# Substitutions in a nanobody against a NIPSNAP protein

The target is a NIPSNAP domain-containing protein from Oxalobacteraceae.

Target sequence: MSMNLVVLIKIKYGRVEEAVSILKEIAQFLEPHGWKLLASYTPFIGDLGHLYDIWEVPDANAVPNALTALAGNKKWEEVFARWSDVCESEHISVCAKVI

Starting nanobody, numbered sequentially along the chain: QVQLQESGGGLVQPGGSLRLSCAASGSISNFYRMGWYRQTPGNQRELVATISRSGNTLYADSLKGRFTISRENAENTVYLQMNSLKPEDTAIYYCKYFELGEFFTFETYWGQGTQVTVSS

Predicted starting complex, target first:
């Protein structure tokens, strides 16, 4: 039974467009592990400098499973290094769909 | 939850060298990157170099060849070797630790910072 991840990301000032570009690369690496990026939102008004990402994933263990599988992959680590440079914080909730 | 111990800063002449160290202790994640950022007055912290637990490195383009980041195997300590220092390298150098925490939250921890001064 698939589940959803709701991800709230605070991005360093002035780097939202860079973060979106990196997110597209991340999605390509995660797709073989059953991750599907359904949407990514950035506020037009409100808490600027944030991303709200909605993913479909195989189960509640999706995050550690993908990170374990990609550990040591040089290209993944380069992408994640760039992600860690633009990301101030990232909150991940594993969610049940209620509607 | 994670404590960072920094050392190695100070005053050096142009062309000199310094080695910074940063040791992480506490509840250390299996998924982290550590490294160094630097800050001059009026500017945001800028990347110097980071290294993953598996040894993957990232450097700011302008610092390639002069600065080398490394880690001890089995230890959560990273080192920044800074060679051929220039007055432009004068800054506060901050250790950064970025990890996946226990509640599936990626978190950043910063050291207190160490002053590096390259005086002409």
């Amino acid at each position: 039974m698939s589940m959803n991840l709701v991800v709230l990301i605070k991005i360093k000032y002035g780097r939202v467009e860079e973060a979106v570009s990196i997110l597209k690369e991340i999605a390509q690496f995660l797709e073989p592990h059953g991750w599907k990026l359904l949407a990514s939102y950035t506020p037009f008004i409100g808490d600027l400098g944030h991303l709200y990402d909605i993913w479909e994933v195989p189960d509640a263990n999706a995050v550690p499973n993908a990170l374990t599988a990609l550990a040591g992959n040089k290209k993944w680590e380069e992408v994640f290094a760039r992600w860690s440079d633009v990301c101030e914080s990232e909150h991940i909730s594993v969610c049940a769909k209620v509607i | 939850q994670v404590q960072l111990q920094e050392s190695g800063g100070g005053l050096v002449q142009p062309g000199g060298s310094l080695r910074l160290s940063c040791a992480a202790s506490g509840s250390i994640s299996n998924f982290y990157r550590m490294g160094w950022y630097r800050q001059t007055p009026g500017n945001q912290r800028e990347l110097v170099a980071t290294i993953s637990r598996s040894g993957n490195t990232l450097y700011a383009d302008s610092l390639k060849g002069r600065f080398t980041i490394s880690r001890e195997n089995a230890e959560n300590t990273v080192y920044l070797q800074m060679n051929s220092l220039k007055p432009e390298d004068t800054a506060i150098y901050y250790c950064k630790y970025f990890e996946l925490g226990e509640f599936f939250t990626f978190e950043t921890y910063w050291g207190q910072g160490t002053q590096v001064t390259v005086s002409s």

Every structure here is a computed model of the complex, and every binding outcome is a prediction, not a measurement.

## Candidate 1

Problem: Consider S54E in the binder's CDR2. Does it raise, lower, or preserve binding to the target?

Solution: It lowers predicted binding sharply. S54 hydrogen-bonds to E77 on a target helix. Glutamate removes that hydroxyl donor and would put like charges side by side. Repulsion is a plausible cause, although the candidate cannot be placed reliably on the target. The starting nanobody remains the working design.

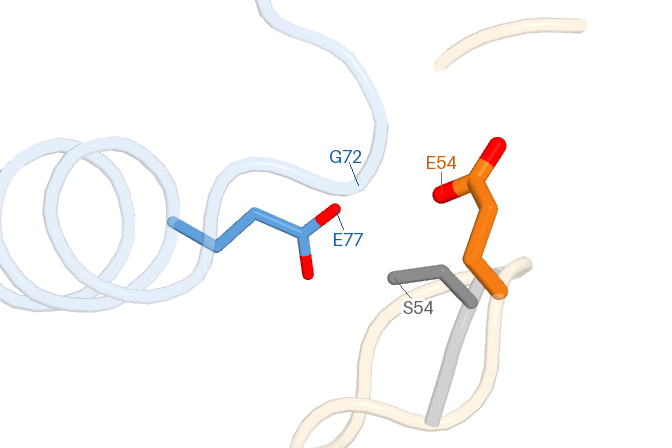
S54E beside target G72 and E77, with the old side chain gray, the new one orange and target residues blue. In every panel, a dashed line is a polar contact in that particular model; the description keeps to bonds found in a majority of the models.

## Candidate 2

Problem: Determine whether the variant with N56F in CDR2 and F106S in CDR3 retains, exceeds, or falls short of the working design's binding.

Solution: It is predicted to exceed it. N56 rests against target E77, and the larger F56 also reaches E78. S106 gives up the phenylalanine's contacts with target F80 and I92, but keeps the backbone hydrogen bond to strand residue E90 and adds one through its hydroxyl.

Binder R33 and L100 now meet target F80, and binder F98 reaches target W83, while binder T105 eases off target H91. A smaller residue at 106 may let its neighbors settle closer, but neither substitution is tested alone. Both enter the working design.

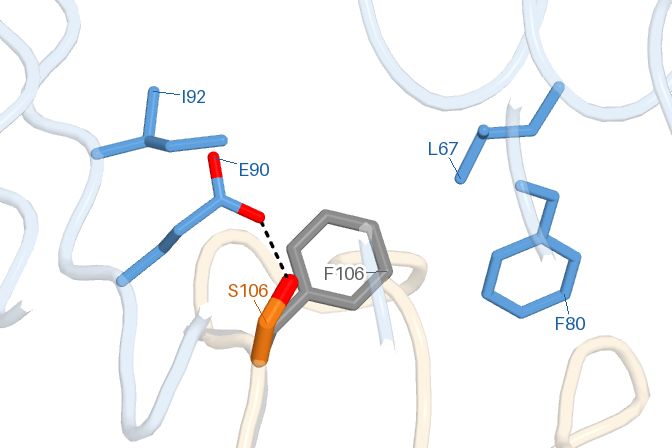
F106S among target L67, F80, E90 and I92.

## Candidate 3

Problem: Would L100V with E107R, both in CDR3, make the binder better?

Solution: Probably not; it looks far worse in the model. V100 still touches target L67 and F80. Binder E107 skims target E88, S89 and H91, whereas R107 skims only E88. Elsewhere, binder F98 loses target W83 and binder F104 loses target P64. The shorter valine may fill its hydrophobic site less well, though the arginine could also be responsible. Neither is kept.

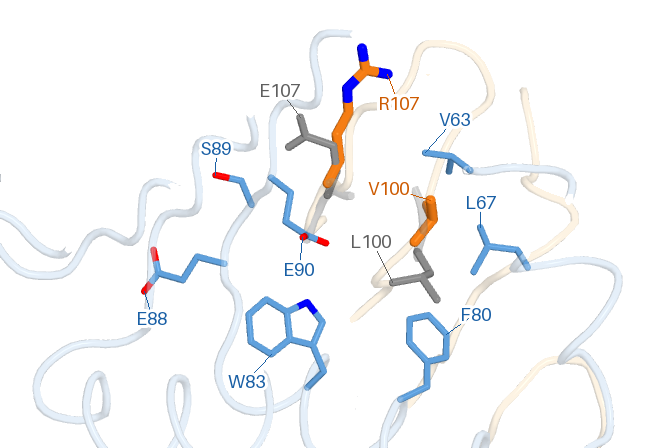
L100V and E107R near target L67, F80, E88 and S89.

## Candidate 4

Problem: Consider F98Y in CDR3. Does binding rise, fall, or hold?

Solution: Predicted binding falls steeply. F98 sits against target F80, W83, S84 and C87, a largely nonpolar patch where a helix gives way to a strand. Tyrosine adds only a hydroxyl, which may be costly to bury there, but no dependable model of this complex emerges to show it. F98 stays.

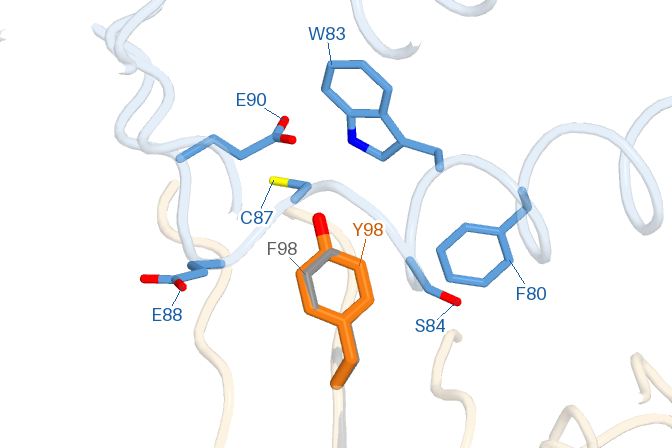
F98Y with target F80, W83, S84 and C87.

## Candidate 5

Problem: Determine whether T105N, in CDR3, retains, exceeds, or falls short of the working design's binding.

Solution: It falls short in the prediction. T105 only grazes target E90 and H91, while N105 leans on H91 and hydrogen-bonds to the backbone of target I92. These added contacts do not explain the decline. T105 stays in the working design.

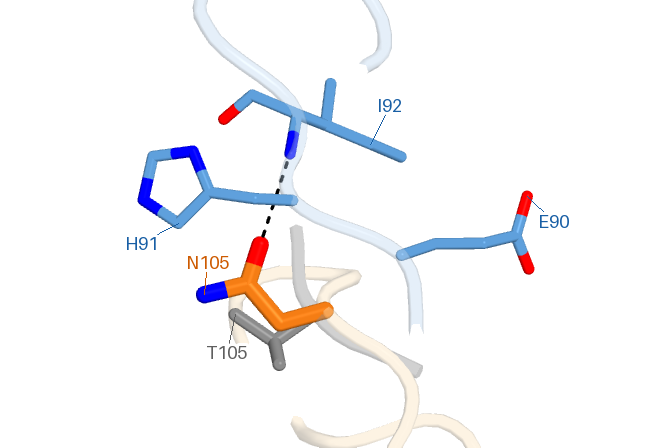
T105N alongside target E90, H91 and I92.

## Candidate 6

Problem: Would S106Y with T108H, both in CDR3, improve the binder?

Solution: Probably not; the prediction is much worse, and the binding arrangement is uncertain. S106 and T108 pair backbone to backbone with target E90 and E88 respectively, and their hydroxyls add hydrogen bonds to the same residues. Bulky rings may not fit this close strand pairing, though either substitution could do the damage. Both are dropped.

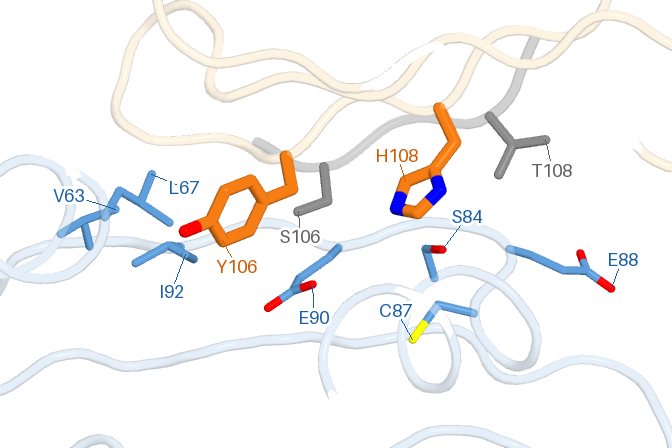
S106Y and T108H near target C87, E88, E90 and I92.

## Candidate 7

Problem: Consider S106Y with E107Y. Does the pair raise, lower, or preserve binding?

Solution: It greatly lowers predicted binding. The candidate replaces the serine that bonds to target E90 and the glutamate that brushes target E88, S89 and H91, and it finds no convincing fit. S106Y is shared with the previous candidate, which makes it a suspect without isolating it. The working design is unchanged.

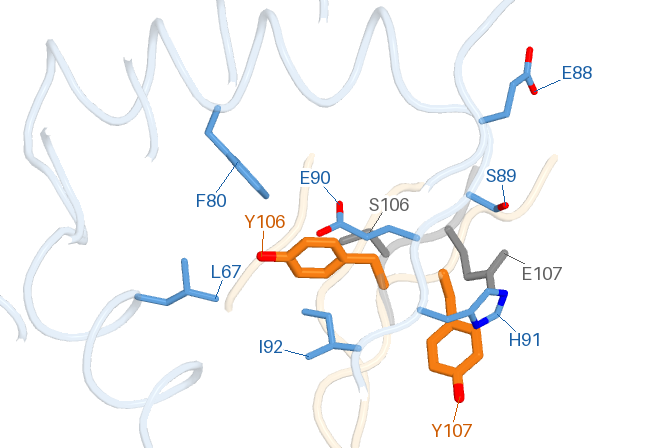
S106Y and E107Y beside target E88, S89, E90 and H91.

## Candidate 8

Problem: Determine whether the L100I variant retains, exceeds, or falls short of the working design's binding.

Solution: It is predicted to fall far short. Leucine and isoleucine both contact target L67 and F80, so the partners alone offer no explanation. Isoleucine, like the earlier valine, branches next to the backbone, which suggests that shape matters here as well as hydrophobicity. L100 stays.

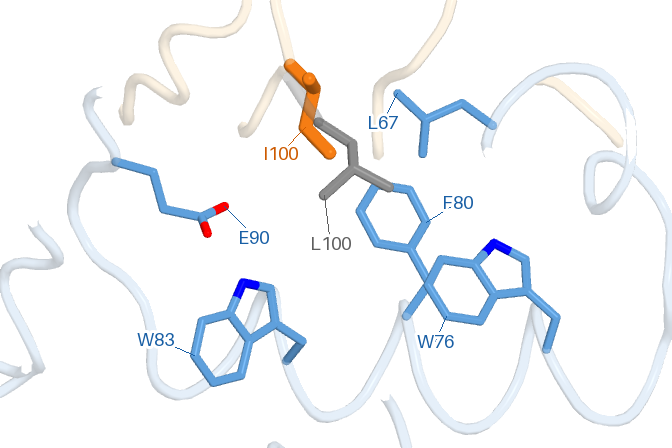
L100I among target L67, W76, F80 and W83.

## Candidate 9

Problem: Would T105R make the binder better?

Solution: Probably, yes; predicted binding improves. Yet arginine, like threonine, makes only glancing contact with target E90 and H91. Binder F31 gains target T68, while binder F104 loses target P64. A positive charge may suit a strand carrying target E88 and E90, but no salt bridge appears to support that inference. T105R joins the working design.

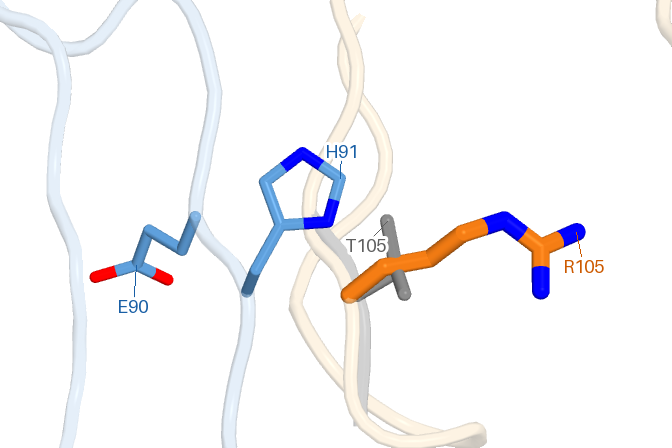
T105R next to target E90 and H91.

## Candidate 10

Problem: Consider L100I with S106W. Does binding rise, fall, or hold?

Solution: Predicted binding falls heavily, with no trustworthy placement on the target. In the working design, L100 nestles against target L67, W76 and F80, and S106 bonds to target E90. L100I is already unfavorable alone, and tryptophan may add crowding at the strand. Neither is carried forward.

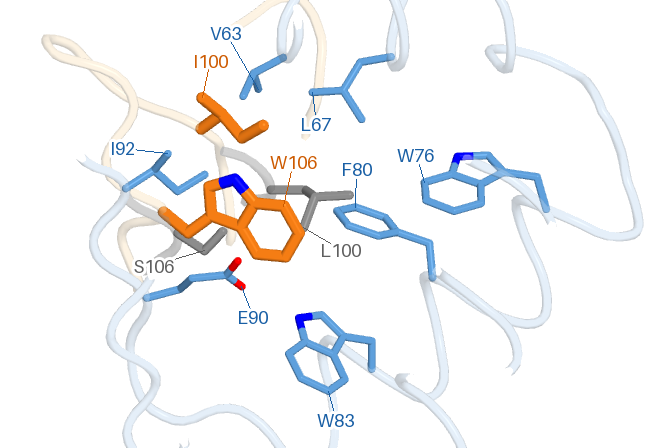
L100I and S106W with target L67, W76, F80 and E90.

## Candidate 11

Problem: Determine whether Y32P in CDR1, combined with S106H, retains, exceeds, or falls short of the working design's binding.

Solution: It falls far short in the prediction, and its own contacts are uncertain. Binder Y32 hardly reaches target F80, but proline could distort the loop by restricting its backbone. Histidine at 106 removes the hydroxyl that bonds to target E90. Either could explain the loss, and both are discarded.

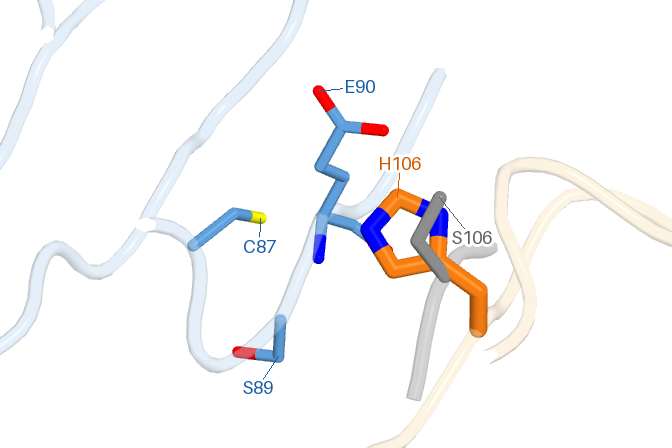
S106H near target C87, S89 and E90, with the candidate laid onto the working design's pose.

## Candidate 12

Problem: Would F31L in CDR1, together with L100F, make the binder better?

Solution: Probably not; the modelled result is far worse. F31 spans target L67, T68 and A71, whereas L31 reaches only L67. F100 keeps target L67 but trades W76 and F80 for V63 and I92, and binder F98 loses target W83. New hydrogen bonds, from binder R105 to target H91 and from binder S106 to the target E90 backbone, apparently cannot make up for the lost packing around the helices. Neither substitution is kept.

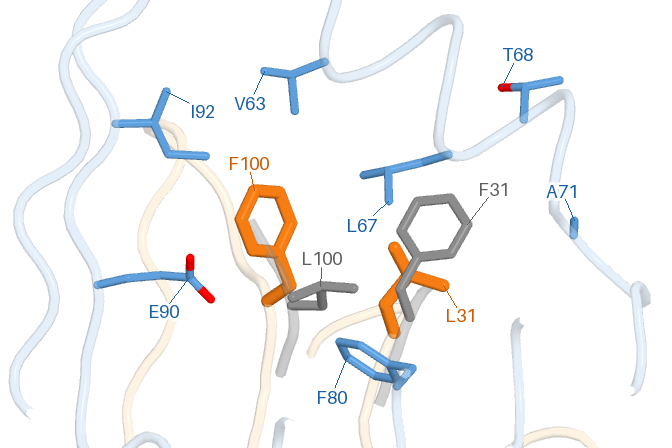
F31L and L100F among target V63, L67, T68, A71, F80 and I92.

## Candidate 13

Problem: Consider F98Y, now with binder R105 in place. Does it raise, lower, or preserve binding?

Solution: It again lowers predicted binding sharply. Y98 keeps target F80, S84 and C87 and hydrogen-bonds to E90, but loses W83. Binder F31 also slips off target A71. Both tests of tyrosine suggest that the fit of a plain phenyl ring is worth more here than an extra polar bond. F98 stays.

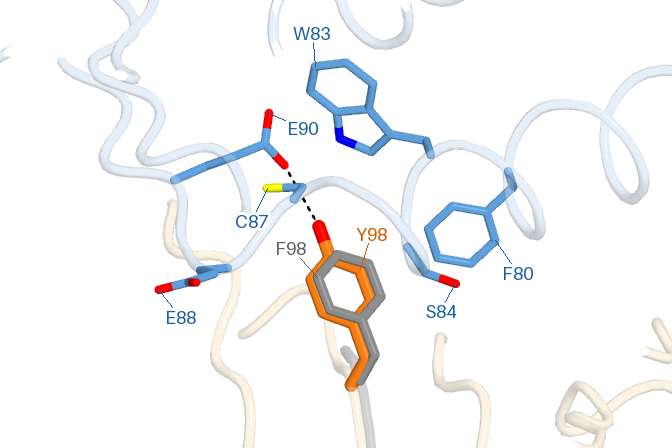
F98Y with target F80, W83, S84, C87 and E90.

## Candidate 14

Problem: Determine whether Y32V with R105L retains, exceeds, or falls short of the working design's binding.

Solution: It is predicted to fall far short, and no reliable complex emerges. Binder Y32 only brushes target F80, as binder R105 does target E90 and H91, so direct contacts explain little. The tyrosine may support its loop, or the arginine's charge may matter. Both original residues remain.

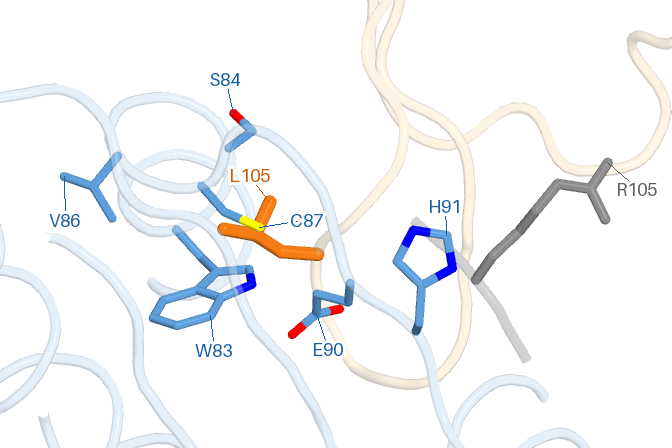
R105L with target C87, E90 and H91, the candidate being superimposed on the working design's pose.

## Candidate 15

Problem: Would L58Y in CDR2 with F104G in CDR3 improve the binder?

Solution: Probably, yes; it is predicted to bind better. Y58 keeps leucine's contact with target A81 and extends along the helix to R82. G104 gives up the ring's packing against target V63, I92 and V94 but retains the backbone hydrogen bond with I92, which needs no side chain. Binder R33 also gains a salt bridge to target E77.

The benefit could come from wider coverage of the helix, a more adaptable CDR3, or both. The two substitutions enter the working design together.

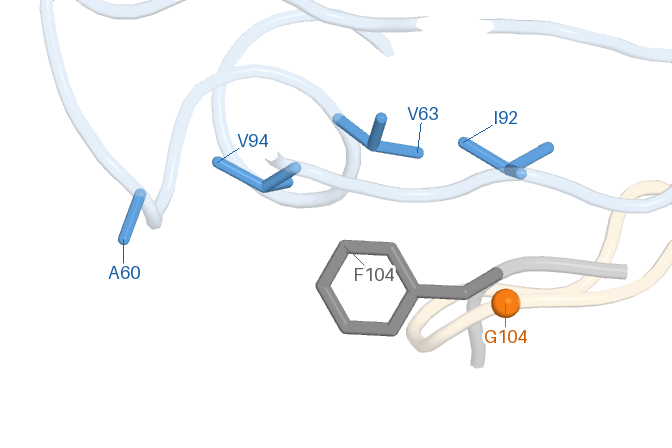
F104G beside target A60, V63, I92 and V94.

## Candidate 16

Problem: Consider F31I. Does it raise, lower, or preserve binding?

Solution: It lowers predicted binding. I31 holds target L67 and picks up F80, but lets go of T68 and A71. The broad phenyl ring seems to cover the end of this helix better than a compact, branched side chain. F31 stays.

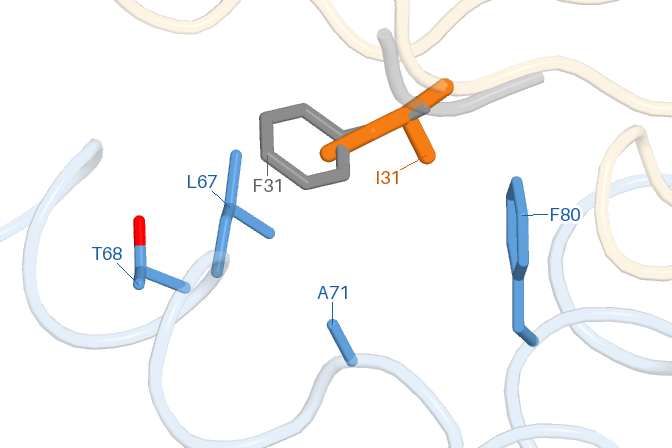
F31I among target L67, T68, A71 and F80.

## Candidate 17

Problem: Determine whether F31L alone retains, exceeds, or falls short of the working design's binding.

Solution: Its predicted binding falls far short. L31 keeps target L67 but loses T68 and A71, without the F80 contact that may cushion the isoleucine variant. Binder F56 also loses target K74. F31L could therefore account for candidate 12's decline, leaving the effect of L100F unresolved. F31 is retained.

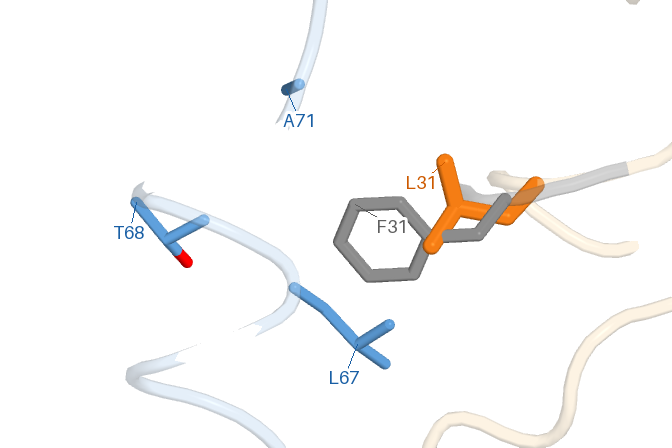
F31L against target L67, T68 and A71.

## What this target wants from a binder

The best design overall is candidate 15, carrying N56F, L58Y, F104G, T105R and F106S. It is predicted to bind far better than the start, with a confidently modelled interface.

Final sequence: QVQLQESGGGLVQPGGSLRLSCAASGSISNFYRMGWYRQTPGNQRELVATISRSGFTYYADSLKGRFTISRENAENTVYLQMNSLKPEDTAIYYCKYFELGEFGRSETYWGQGTQVTVSS

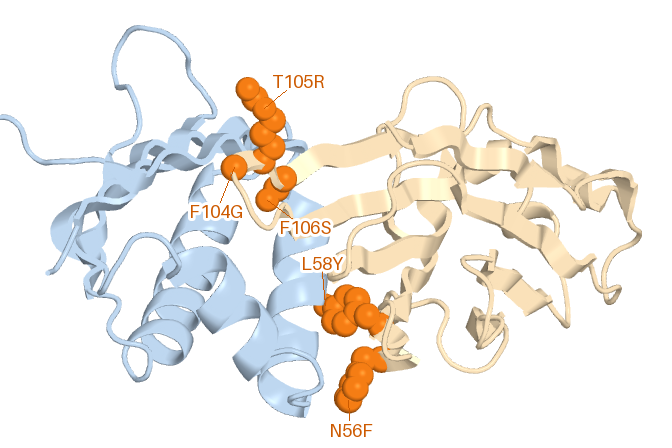
The final complex, with the target pale blue, the binder pale orange and side chains that differ from the start as orange spheres.

Against the target's helices, the predictions favor hydrophobic side chains of particular shapes. Binder F31 covers target L67, T68 and A71, binder F98 fits against target F80, W83, S84 and C87, and binder L100 bridges target L67 and F80.

Along the target's strand, they favor backbone pairing from binder G104, S106 and T108 to target I92, E90 and E88, with small hydroxyl side chains at 106 and 108. Arginine is preferred at binder 105, and in the final model it hydrogen-bonds to target H91.

Around target E77, they favor hydrogen-bond donors and positive charge, supplied by binder S52, S54 and R33. The binder's aromatic F56 and Y58 extend the contact nearby, although each is tested only with another substitution.

The predictions argue against glutamate at binder 54, asparagine at 105, and the seemingly conservative F31I, F31L, F98Y and L100I. Rings at 106 and replacements of binder Y32 also look risky, though that evidence comes only from paired substitutions.